# A nanobody against a FeoA-like protein, mutation by mutation

We start with a nanobody that lays its three CDR loops across the strands and a neighbouring helix of its target, a ferrous iron transporter FeoA-like domain-containing protein from Lactobacillales.

Here is the target: MKLLELKLKEEAVIKKVAHPDEQMNQRLLDLGFYAGGRVKMVLISPKKDPKAYEVRGTVIAIRNDDAKYIEVEVEE

And here is the starting nanobody: DVQLVESGGGLVQAGGSLRLSCAASGFTFSDYDMYWGRQAPGKGREWVSGILEVFKYRYYASSVKGRFTISRDNAKNTLYLQMNNLKPEDTALYYCATNLFSFFGSLPGGIYWGQGTQVTVSS

Modelled complex:
Amino acid sequence: MKLLELKLKEEAVIKKVAHPDEQMNQRLLDLGFYAGGRVKMVLISPKKDPKAYEVRGTVIAIRNDDAKYIEVEVEE
Amino acid sequence: DVQLVESGGGLVQAGGSLRLSCAASGFTFSDYDMYWGRQAPGKGREWVSGILEVFKYRYYASSVKGRFTISRDNAKNTLYLQMNNLKPEDTALYYCATNLFSFFGSLPGGIYWGQGTQVTVSS
């Protein structure tokens, strides 16, 4: 499933980051979005875009246009 | 060009206070999420605090919660970190940053970092 499809408070493990812009992929990696990394949806803006995710000890807002390239798997 | 310039660091005794400033230019400051991070000698960079503008939300790392206060003055394009009850483990190079992934503007997405200001807390 995609990162932006997480429900509020849902935790997941990042499976793949495949942004078509290679510089954007590197910037996402630098923020902590990498395969095996843990992420949690924590805030939804009034327009439901952007959304904010807890990752690597902070909360980062990501536009849906960028978050759609991040694949995650919800832990049971 | 996006520029972030930190100031206000220095040497302070444990229990003391410092106020860091980050002067921002090259973007519409009020539209963007802003953060403080730090890096202690021999350690990786860690996030300290953030203001997420769209969400009206302030984040603090557990190690600084209750002691540090993040704020901004949009008229002065300046981010602040008030640091109270400082401890030796707060010794680090402190960086401000801006997150461009959350804004629907013409600037490319990403995180932009300043050069840092040194904070040294003696016992």
């Amino acid at each position: 499933m995609k990162l932006l499809e997480l429900k509020l408070k849902e935790e997941a493990v990042i499976k793949k980051v495949a942004h078509p812009d290679e510089q954007m992929n590197q910037r996402l990696l630098d923020l902590g979005f990498y395969a095996g990394g843990r992420v949690k949806m924590v805030l939804i803006s009034p327009k439901k875009d952007p959304k904010a995710y807890e990752v690597r000890g902070t909360v980062i807002a990501i536009r849906n246009d960028d978050a759609k390239y991040i694949e995650v798997e919800v832990e049971e | 060009d996006v520029q972030l310039v930190e100031s206000g660091g220095g040497l302070v005794q444990a229990g003391g206070s410092l106020r860091l400033s980050c002067a921002a230019s090259g973007f519409t400051f009020s539209d963007y999420d802003m953060y403080w991070g730090r890096q202690a000698p021999g350690k990786g960079r860690e996030w300290v605090s953030g203001i997420l503008e769209v969400f009206k939300y302030r984040y603090y790392a557990s190690s600084v919660k209750g002691r540090f206060t993040i704020s901004r003055d949009n008229a002065k394009n300046t981010l602040y970190l008030q640091m109270n009850n400082l401890k030796p483990e707060d010794t680090a190079l402190y960086y401000c940053a801006t997150n461009l992934f959350s804004f629907f503007g013409s600037l490319p997405g990403g995180i932009y970092w300043g050069q840092g200001t040194q904070v040294t807390v003696s016992s």

Every structure and effect we discuss comes from a model's prediction of the interface, not from measurement. Numbering runs sequentially along each chain, with no antibody scheme.

The nanobody's Tyr35 and Tyr59 hydrogen-bond to the backbone of target Val59 and Gly57, respectively. In CDR2, Phe55 nestles among target Leu43 to Ser45, Pro50 to Ala52, and Ala61. In CDR3, Phe101 lies against the target helix bearing Met24, Arg27, Leu28 and Leu31. We compare each variant with the parent, meaning the best design so far.

## 1. Methionine in place of Phe101

With methionine in place of Phe101, the nanobody is about as likely to bind, by the model. The flexible side chain keeps the target helix contacts but gives up Ile62, Asp66 and the backbone hydrogen bonds with Arg63. The parent stays.

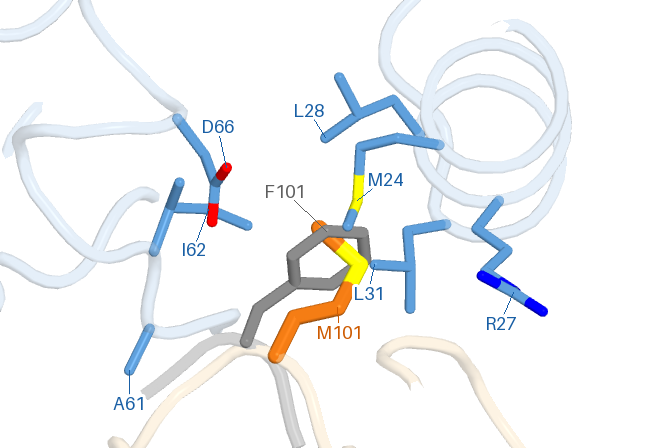
Methionine (orange) in place of Phe101 (gray), with target residues including Met24, Arg27 and Leu31 in blue. The close-ups each come from a single predicted structure, whose polar contacts are dashed; the description keeps to bonds found in a majority of the models.

## 2. Arginine in place of Gly109

Arginine in place of Gly109, in CDR3, gives a comparable predicted binder. It forms a salt bridge with target Asp66 and touches Met24, but also approaches the positive Arg63. Attraction and repulsion may cancel, and we keep glycine.

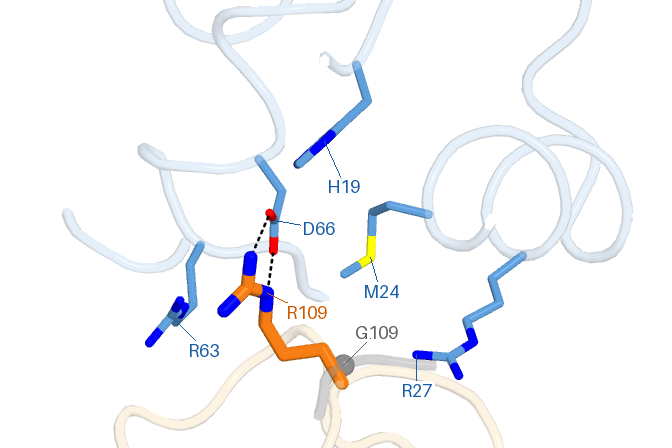
Arginine in place of Gly109, with target Met24, Arg27, Arg63 and Asp66.

## 3. Leucine in place of Phe101

Leucine in place of Phe101 makes neither a better nor a poorer predicted binder. It retains target Met24, Leu31 and the backbone pairing with Arg63, suggesting that the ring's wider reach is dispensable. The parent is unchanged.

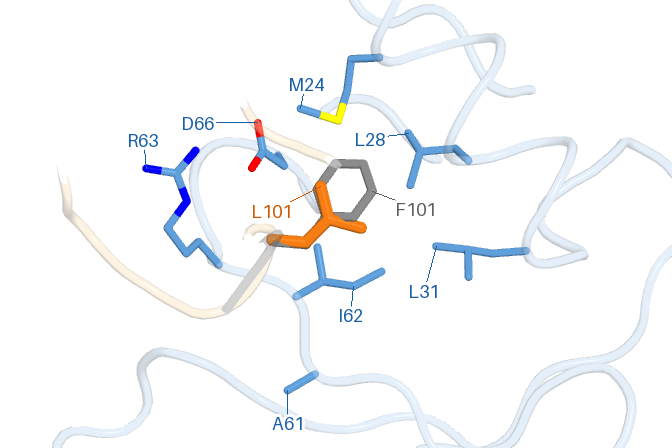
Leucine in place of Phe101, with target Met24, Leu31 and Arg63.

## 4. Tyrosine in place of Phe104

Tyrosine in place of Phe104, also in CDR3, yields a better predicted binder. Phenylalanine rests against target Asp49, Pro50 and Arg63. Tyrosine leaves Pro50 and hydrogen-bonds to Asp49 and the backbone of Asn64 and Asp65. Its hydroxyl plausibly suits this polar patch, and we carry it forward.

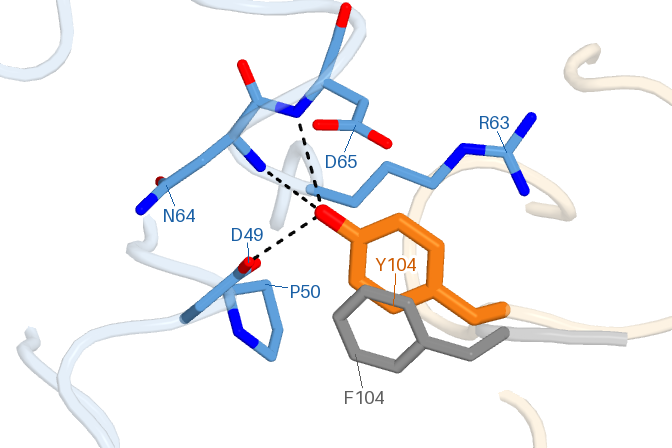
Tyrosine in place of Phe104, with target Asp49, Pro50, Arg63, Asn64 and Asp65.

## 5. Glycine in place of Leu100

Put glycine in place of Leu100, and the nanobody is more likely to bind, by the model. Leucine only grazes target Arg63, whereas glycine's backbone hydrogen-bonds to Arg27. Its CDR3 neighbours Asn99 and Phe101 gain contact with target Leu31 and Ile60, respectively, while losing bonds to Ala61 and Arg63. Glycine may let the loop resettle, and it joins the parent.

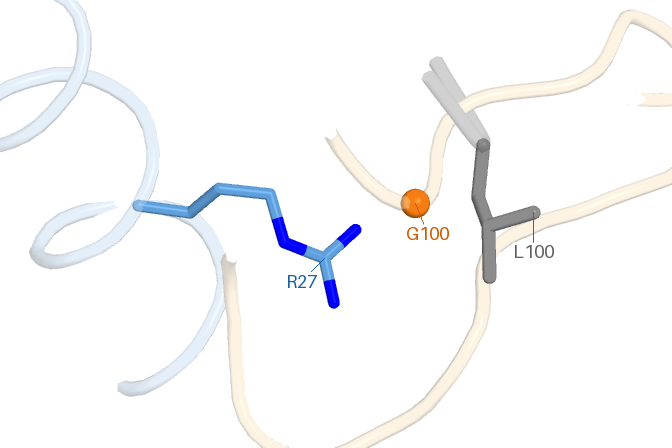
Glycine in place of Leu100, with target Arg27.

## 6. Histidine in place of Tyr35

Histidine in place of Tyr35, in CDR1, makes a poorer predicted binder. Tyrosine bonds to the backbone of target Val59 and leans on Ile60, while histidine hardly meets either. The shorter side chain probably cannot span the gap to the strand, so tyrosine stays.

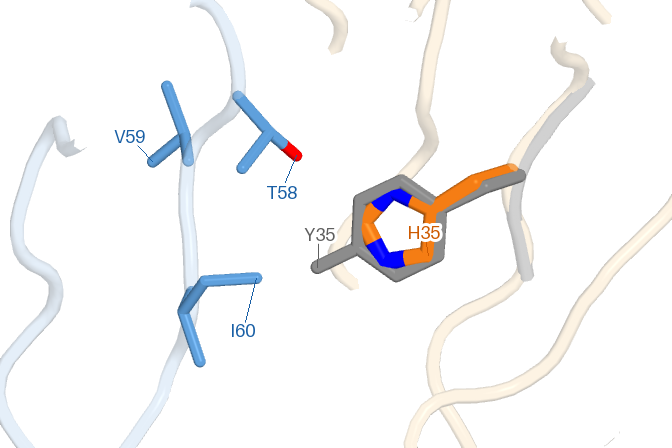
Histidine in place of Tyr35, with target Thr58, Val59 and Ile60.

## 7. Arginine in place of Lys56

The variant with arginine in place of Lys56 is about as likely to bind as the parent, by the model. Neither CDR2 side chain makes lasting contact with the target, and the charge is conserved. We keep lysine.

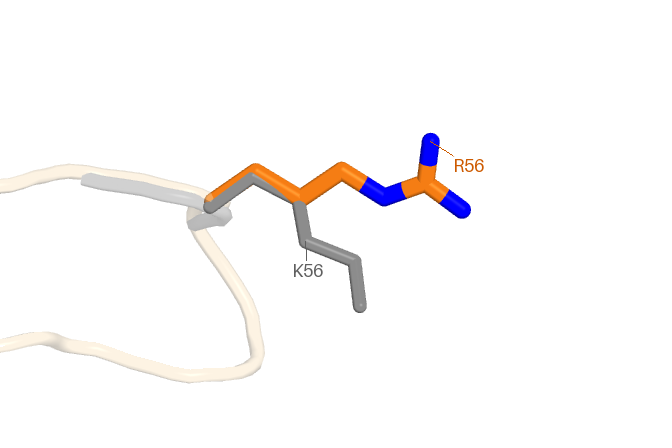
Arginine in place of Lys56, with no target residue near enough to draw.

## 8. Glutamine in place of Ile111

Glutamine in place of Ile111 leaves the nanobody less likely to bind, by the model. This CDR3 isoleucine touches target Asp30 and Leu31, and glutamine keeps only Leu31. A polar amide is presumably a worse partner for that leucine, and isoleucine remains.

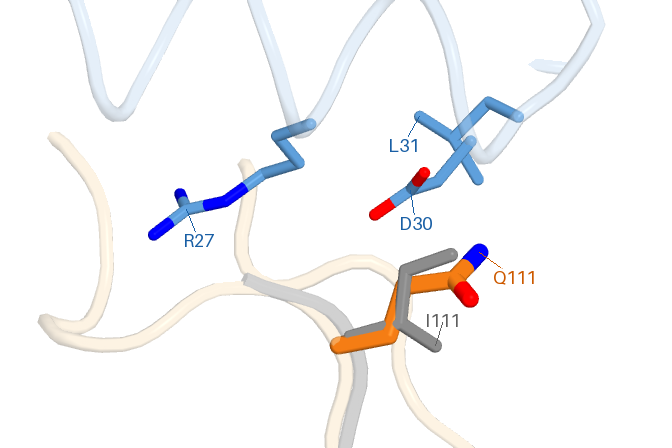
Glutamine in place of Ile111, with target Arg27, Asp30 and Leu31.

## 9. Leucine in place of Tyr57

Back in CDR2, leucine in place of Tyr57 produces a predicted binder on a par with the parent. Both residues cover target Leu43 and Val59, so hydrophobic contact seems sufficient without a ring or hydroxyl. We leave the mutation behind.

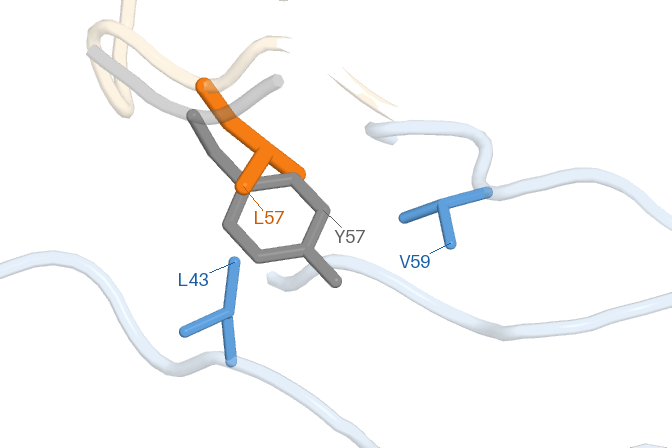
Leucine in place of Tyr57, with target Leu43 and Val59.

## 10. Isoleucine in place of Tyr57

With isoleucine in place of Tyr57, the modelled likelihood of binding hardly moves. Isoleucine holds target Leu43 but lets go of Val59, which suggests that contact is optional here. The parent keeps its tyrosine.

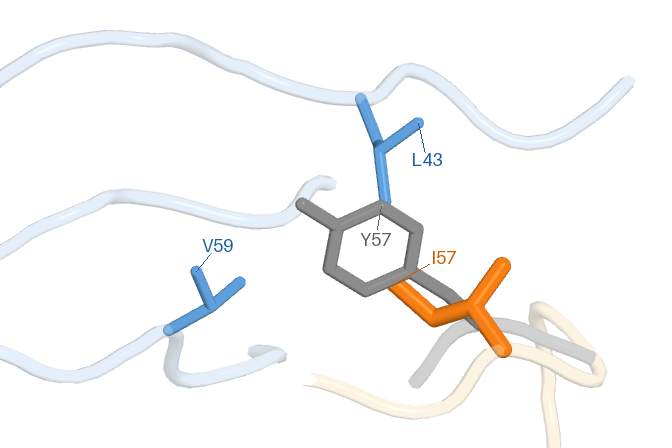
Isoleucine in place of Tyr57, with target Leu43 and Val59.

## 11. Glycine in place of Pro108

Glycine in place of Pro108 gives us a poorer predicted binder. Proline only brushes target Gln23 and Arg27, and glycine actually gains a backbone hydrogen bond to Arg27, so the contacts do not explain the result. Perhaps proline's rigidity helps shape CDR3, and we retain it.

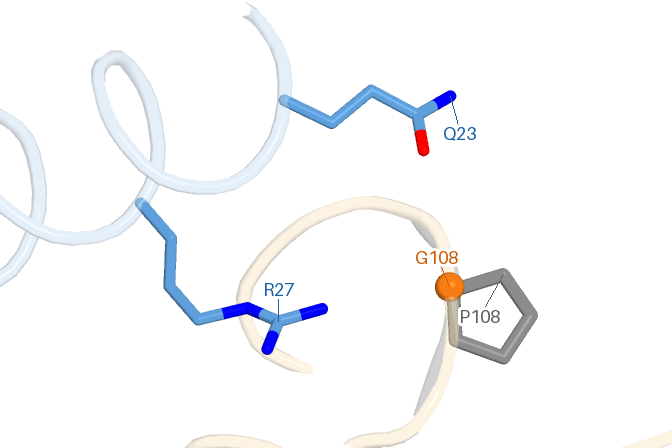
Glycine in place of Pro108, with target Gln23 and Arg27.

## 12. Methionine in place of Phe101

In the parent carrying Gly100 and Tyr104, methionine in place of Phe101 makes a far better predicted binder. It keeps target Met24 and Arg27 while dropping Leu28, Leu31 and Ile60. Meanwhile, the backbones of nanobody Phe103 and Gly109 gain hydrogen bonds to target Arg63 and Gln23, respectively.

Remember that this mutation is neutral in variant 1, so its value depends on the surrounding loop. A flexible side chain may let the altered CDR3 seat more comfortably. This becomes the parent.

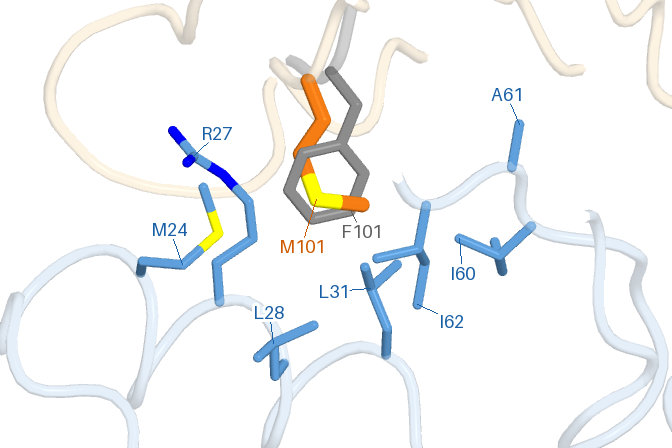
Methionine in place of Phe101, with target Met24, Arg27, Leu28, Leu31 and Ile60.

## 13. Glutamine in place of Ser106

Glutamine in place of Ser106, in CDR3, results in a similar predicted binder. Where serine skims target Met24 and Arg27, glutamine rests on both and hydrogen-bonds to Asp21 and Arg27. Such bonds may do little more than replace bonds to water. Serine stays.

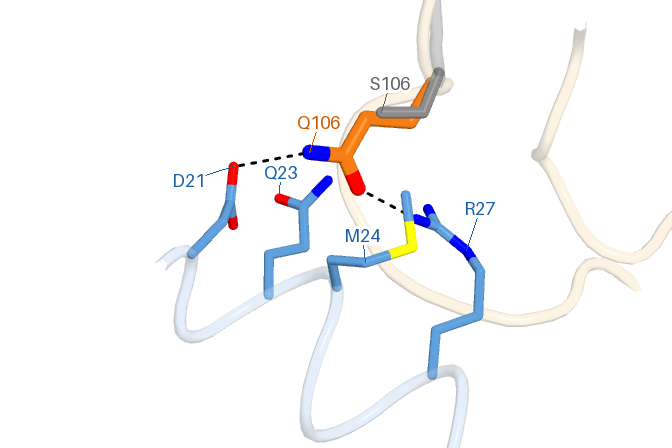
Glutamine in place of Ser106, with target Asp21, Gln23, Met24 and Arg27.

## 14. Tryptophan in place of Gly110

A nanobody with tryptophan in place of Gly110 is less likely to bind, by the model. Glycine scarcely reaches target Arg27, and the large ring only grazes Arg27 and Asp30. The contacts offer little explanation, though bulk may disturb CDR3. We keep glycine.

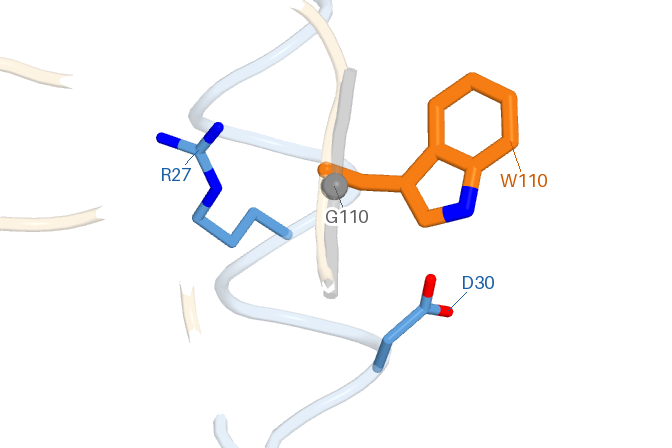
Tryptophan in place of Gly110, with target Arg27 and Asp30.

## 15. Leucine in place of Ser102

Leucine in place of Ser102 produces a far poorer predicted binder. Both residues make only glancing contact with target Arg63, so the interface does not account for the drop. CDR3 may need a small or polar residue here to hold its shape, and serine remains.

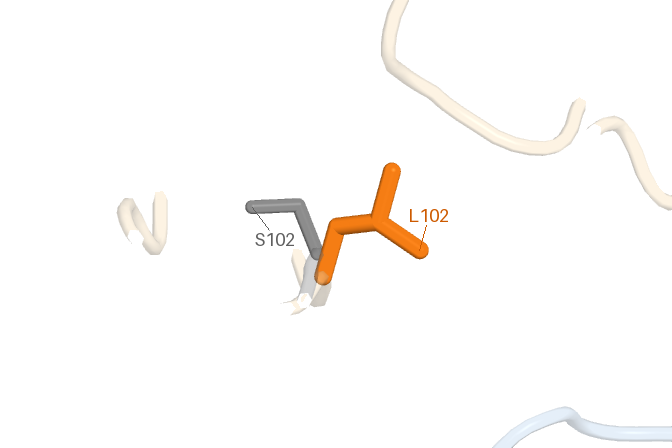
Leucine in place of Ser102, with no target residue near enough to draw.

## 16. Valine in place of Tyr35

With valine in place of Tyr35, binding is less likely, by the model. Valine has no stable target contact, and nanobody Tyr59 also loses its bond to the backbone of target Gly57, as it does with histidine. Both replacements suggest that tyrosine's reach and hydroxyl matter, and we keep it.

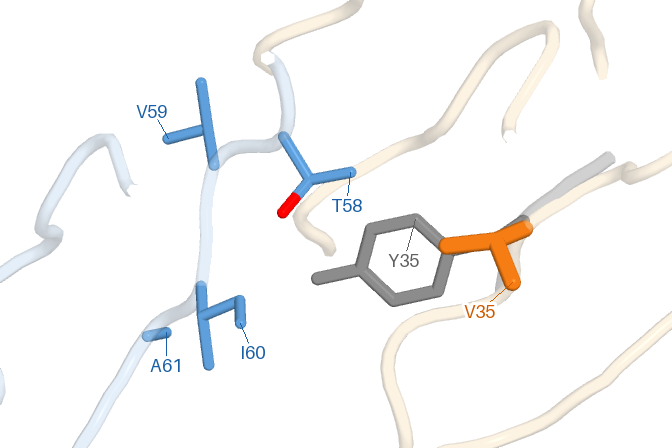
Valine in place of Tyr35, with target Thr58, Val59, Ile60 and Ala61.

## 17. Methionine in place of Phe55

Methionine in place of Phe55 makes about as good a predicted binder as the parent. It meets the same target residues except Ala61, so a flexible hydrophobic chain apparently can stand in for the ring. The parent is unchanged.

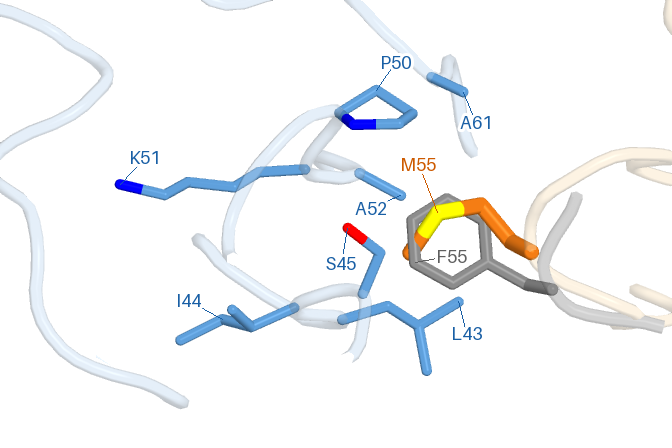
Methionine in place of Phe55, with target Leu43 to Ser45 and Pro50 to Ala52.

## 18. Arginine in place of Phe55

Arginine in place of Phe55 leaves the nanobody roughly as likely to bind, by the model. It trades the ring's contacts for a touch on target Pro46 and a hydrogen bond to the backbone of Ile44. Nanobody Val54 picks up target Leu43 and Ser45, which may compensate. Phenylalanine stays.

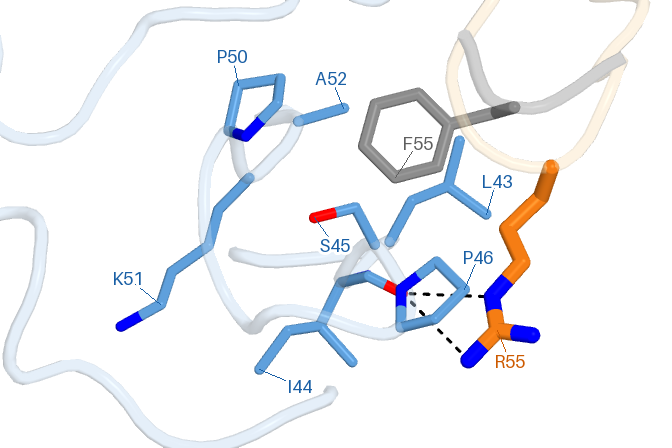
Arginine in place of Phe55, with target Leu43, Ile44, Ser45 and Pro46.

## 19. Methionine in place of Asn99

Methionine in place of Asn99, in CDR3, gives an essentially equivalent predicted binder. It preserves the contacts with target Arg27 and Leu31 and adds Ile60. However, nanobody Tyr35 loses Ile60, and Gly109 loses its bond to target Gln23. These changes may balance out, and we retain asparagine.

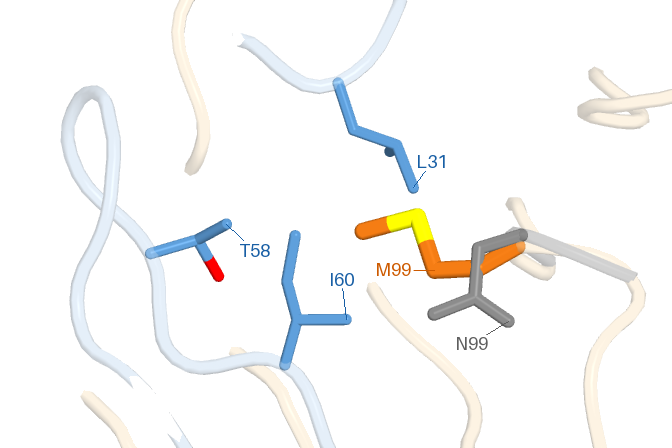
Methionine in place of Asn99, with target Leu31, Thr58 and Ile60.

## What this target wants

The best design overall is variant 12, a far better predicted binder than the start, with a confidently modelled interface. It has glycine in place of Leu100, methionine in place of Phe101 and tyrosine in place of Phe104.

Here is its sequence: DVQLVESGGGLVQAGGSLRLSCAASGFTFSDYDMYWGRQAPGKGREWVSGILEVFKYRYYASSVKGRFTISRDNAKNTLYLQMNNLKPEDTALYYCATNGMSFYGSLPGGIYWGQGTQVTVSS

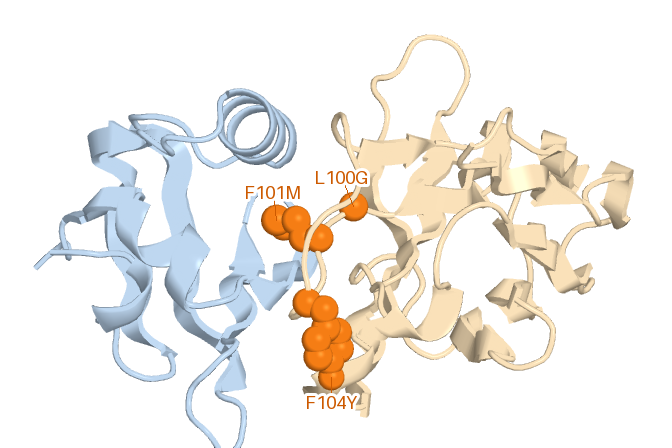
The whole final complex, with the target pale blue, the nanobody pale orange and the side chains that differ from the start as orange spheres.

Along target Gly57 to Ile60, the predictions favor side chains that reach the backbone and hydrogen-bond to it, as nanobody Tyr35 and Tyr59 do, with Trp47 and Leu52 lying alongside. Near target Leu43 they allow more freedom: nanobody position 57 accepts aromatic or aliphatic residues, and position 55 tolerates methionine or even arginine.

At the target helix, they favor a CDR3 that offers its backbone to Gln23 and Arg27, with hydrophobic Ile111 against target Leu31. They prefer glycine at nanobody position 100, tyrosine at 104 and, with those present, methionine at 101, although Tyr104's hydrogen bonds do not persist in the final model.

Finally, the predictions argue against shortening the nanobody's Tyr35, making Ile111 polar, loosening Pro108 to glycine, or adding bulk at Gly110 and especially Ser102. Those last three residues hardly touch the target, so preserving the loop's shape appears to matter as much as adding contacts.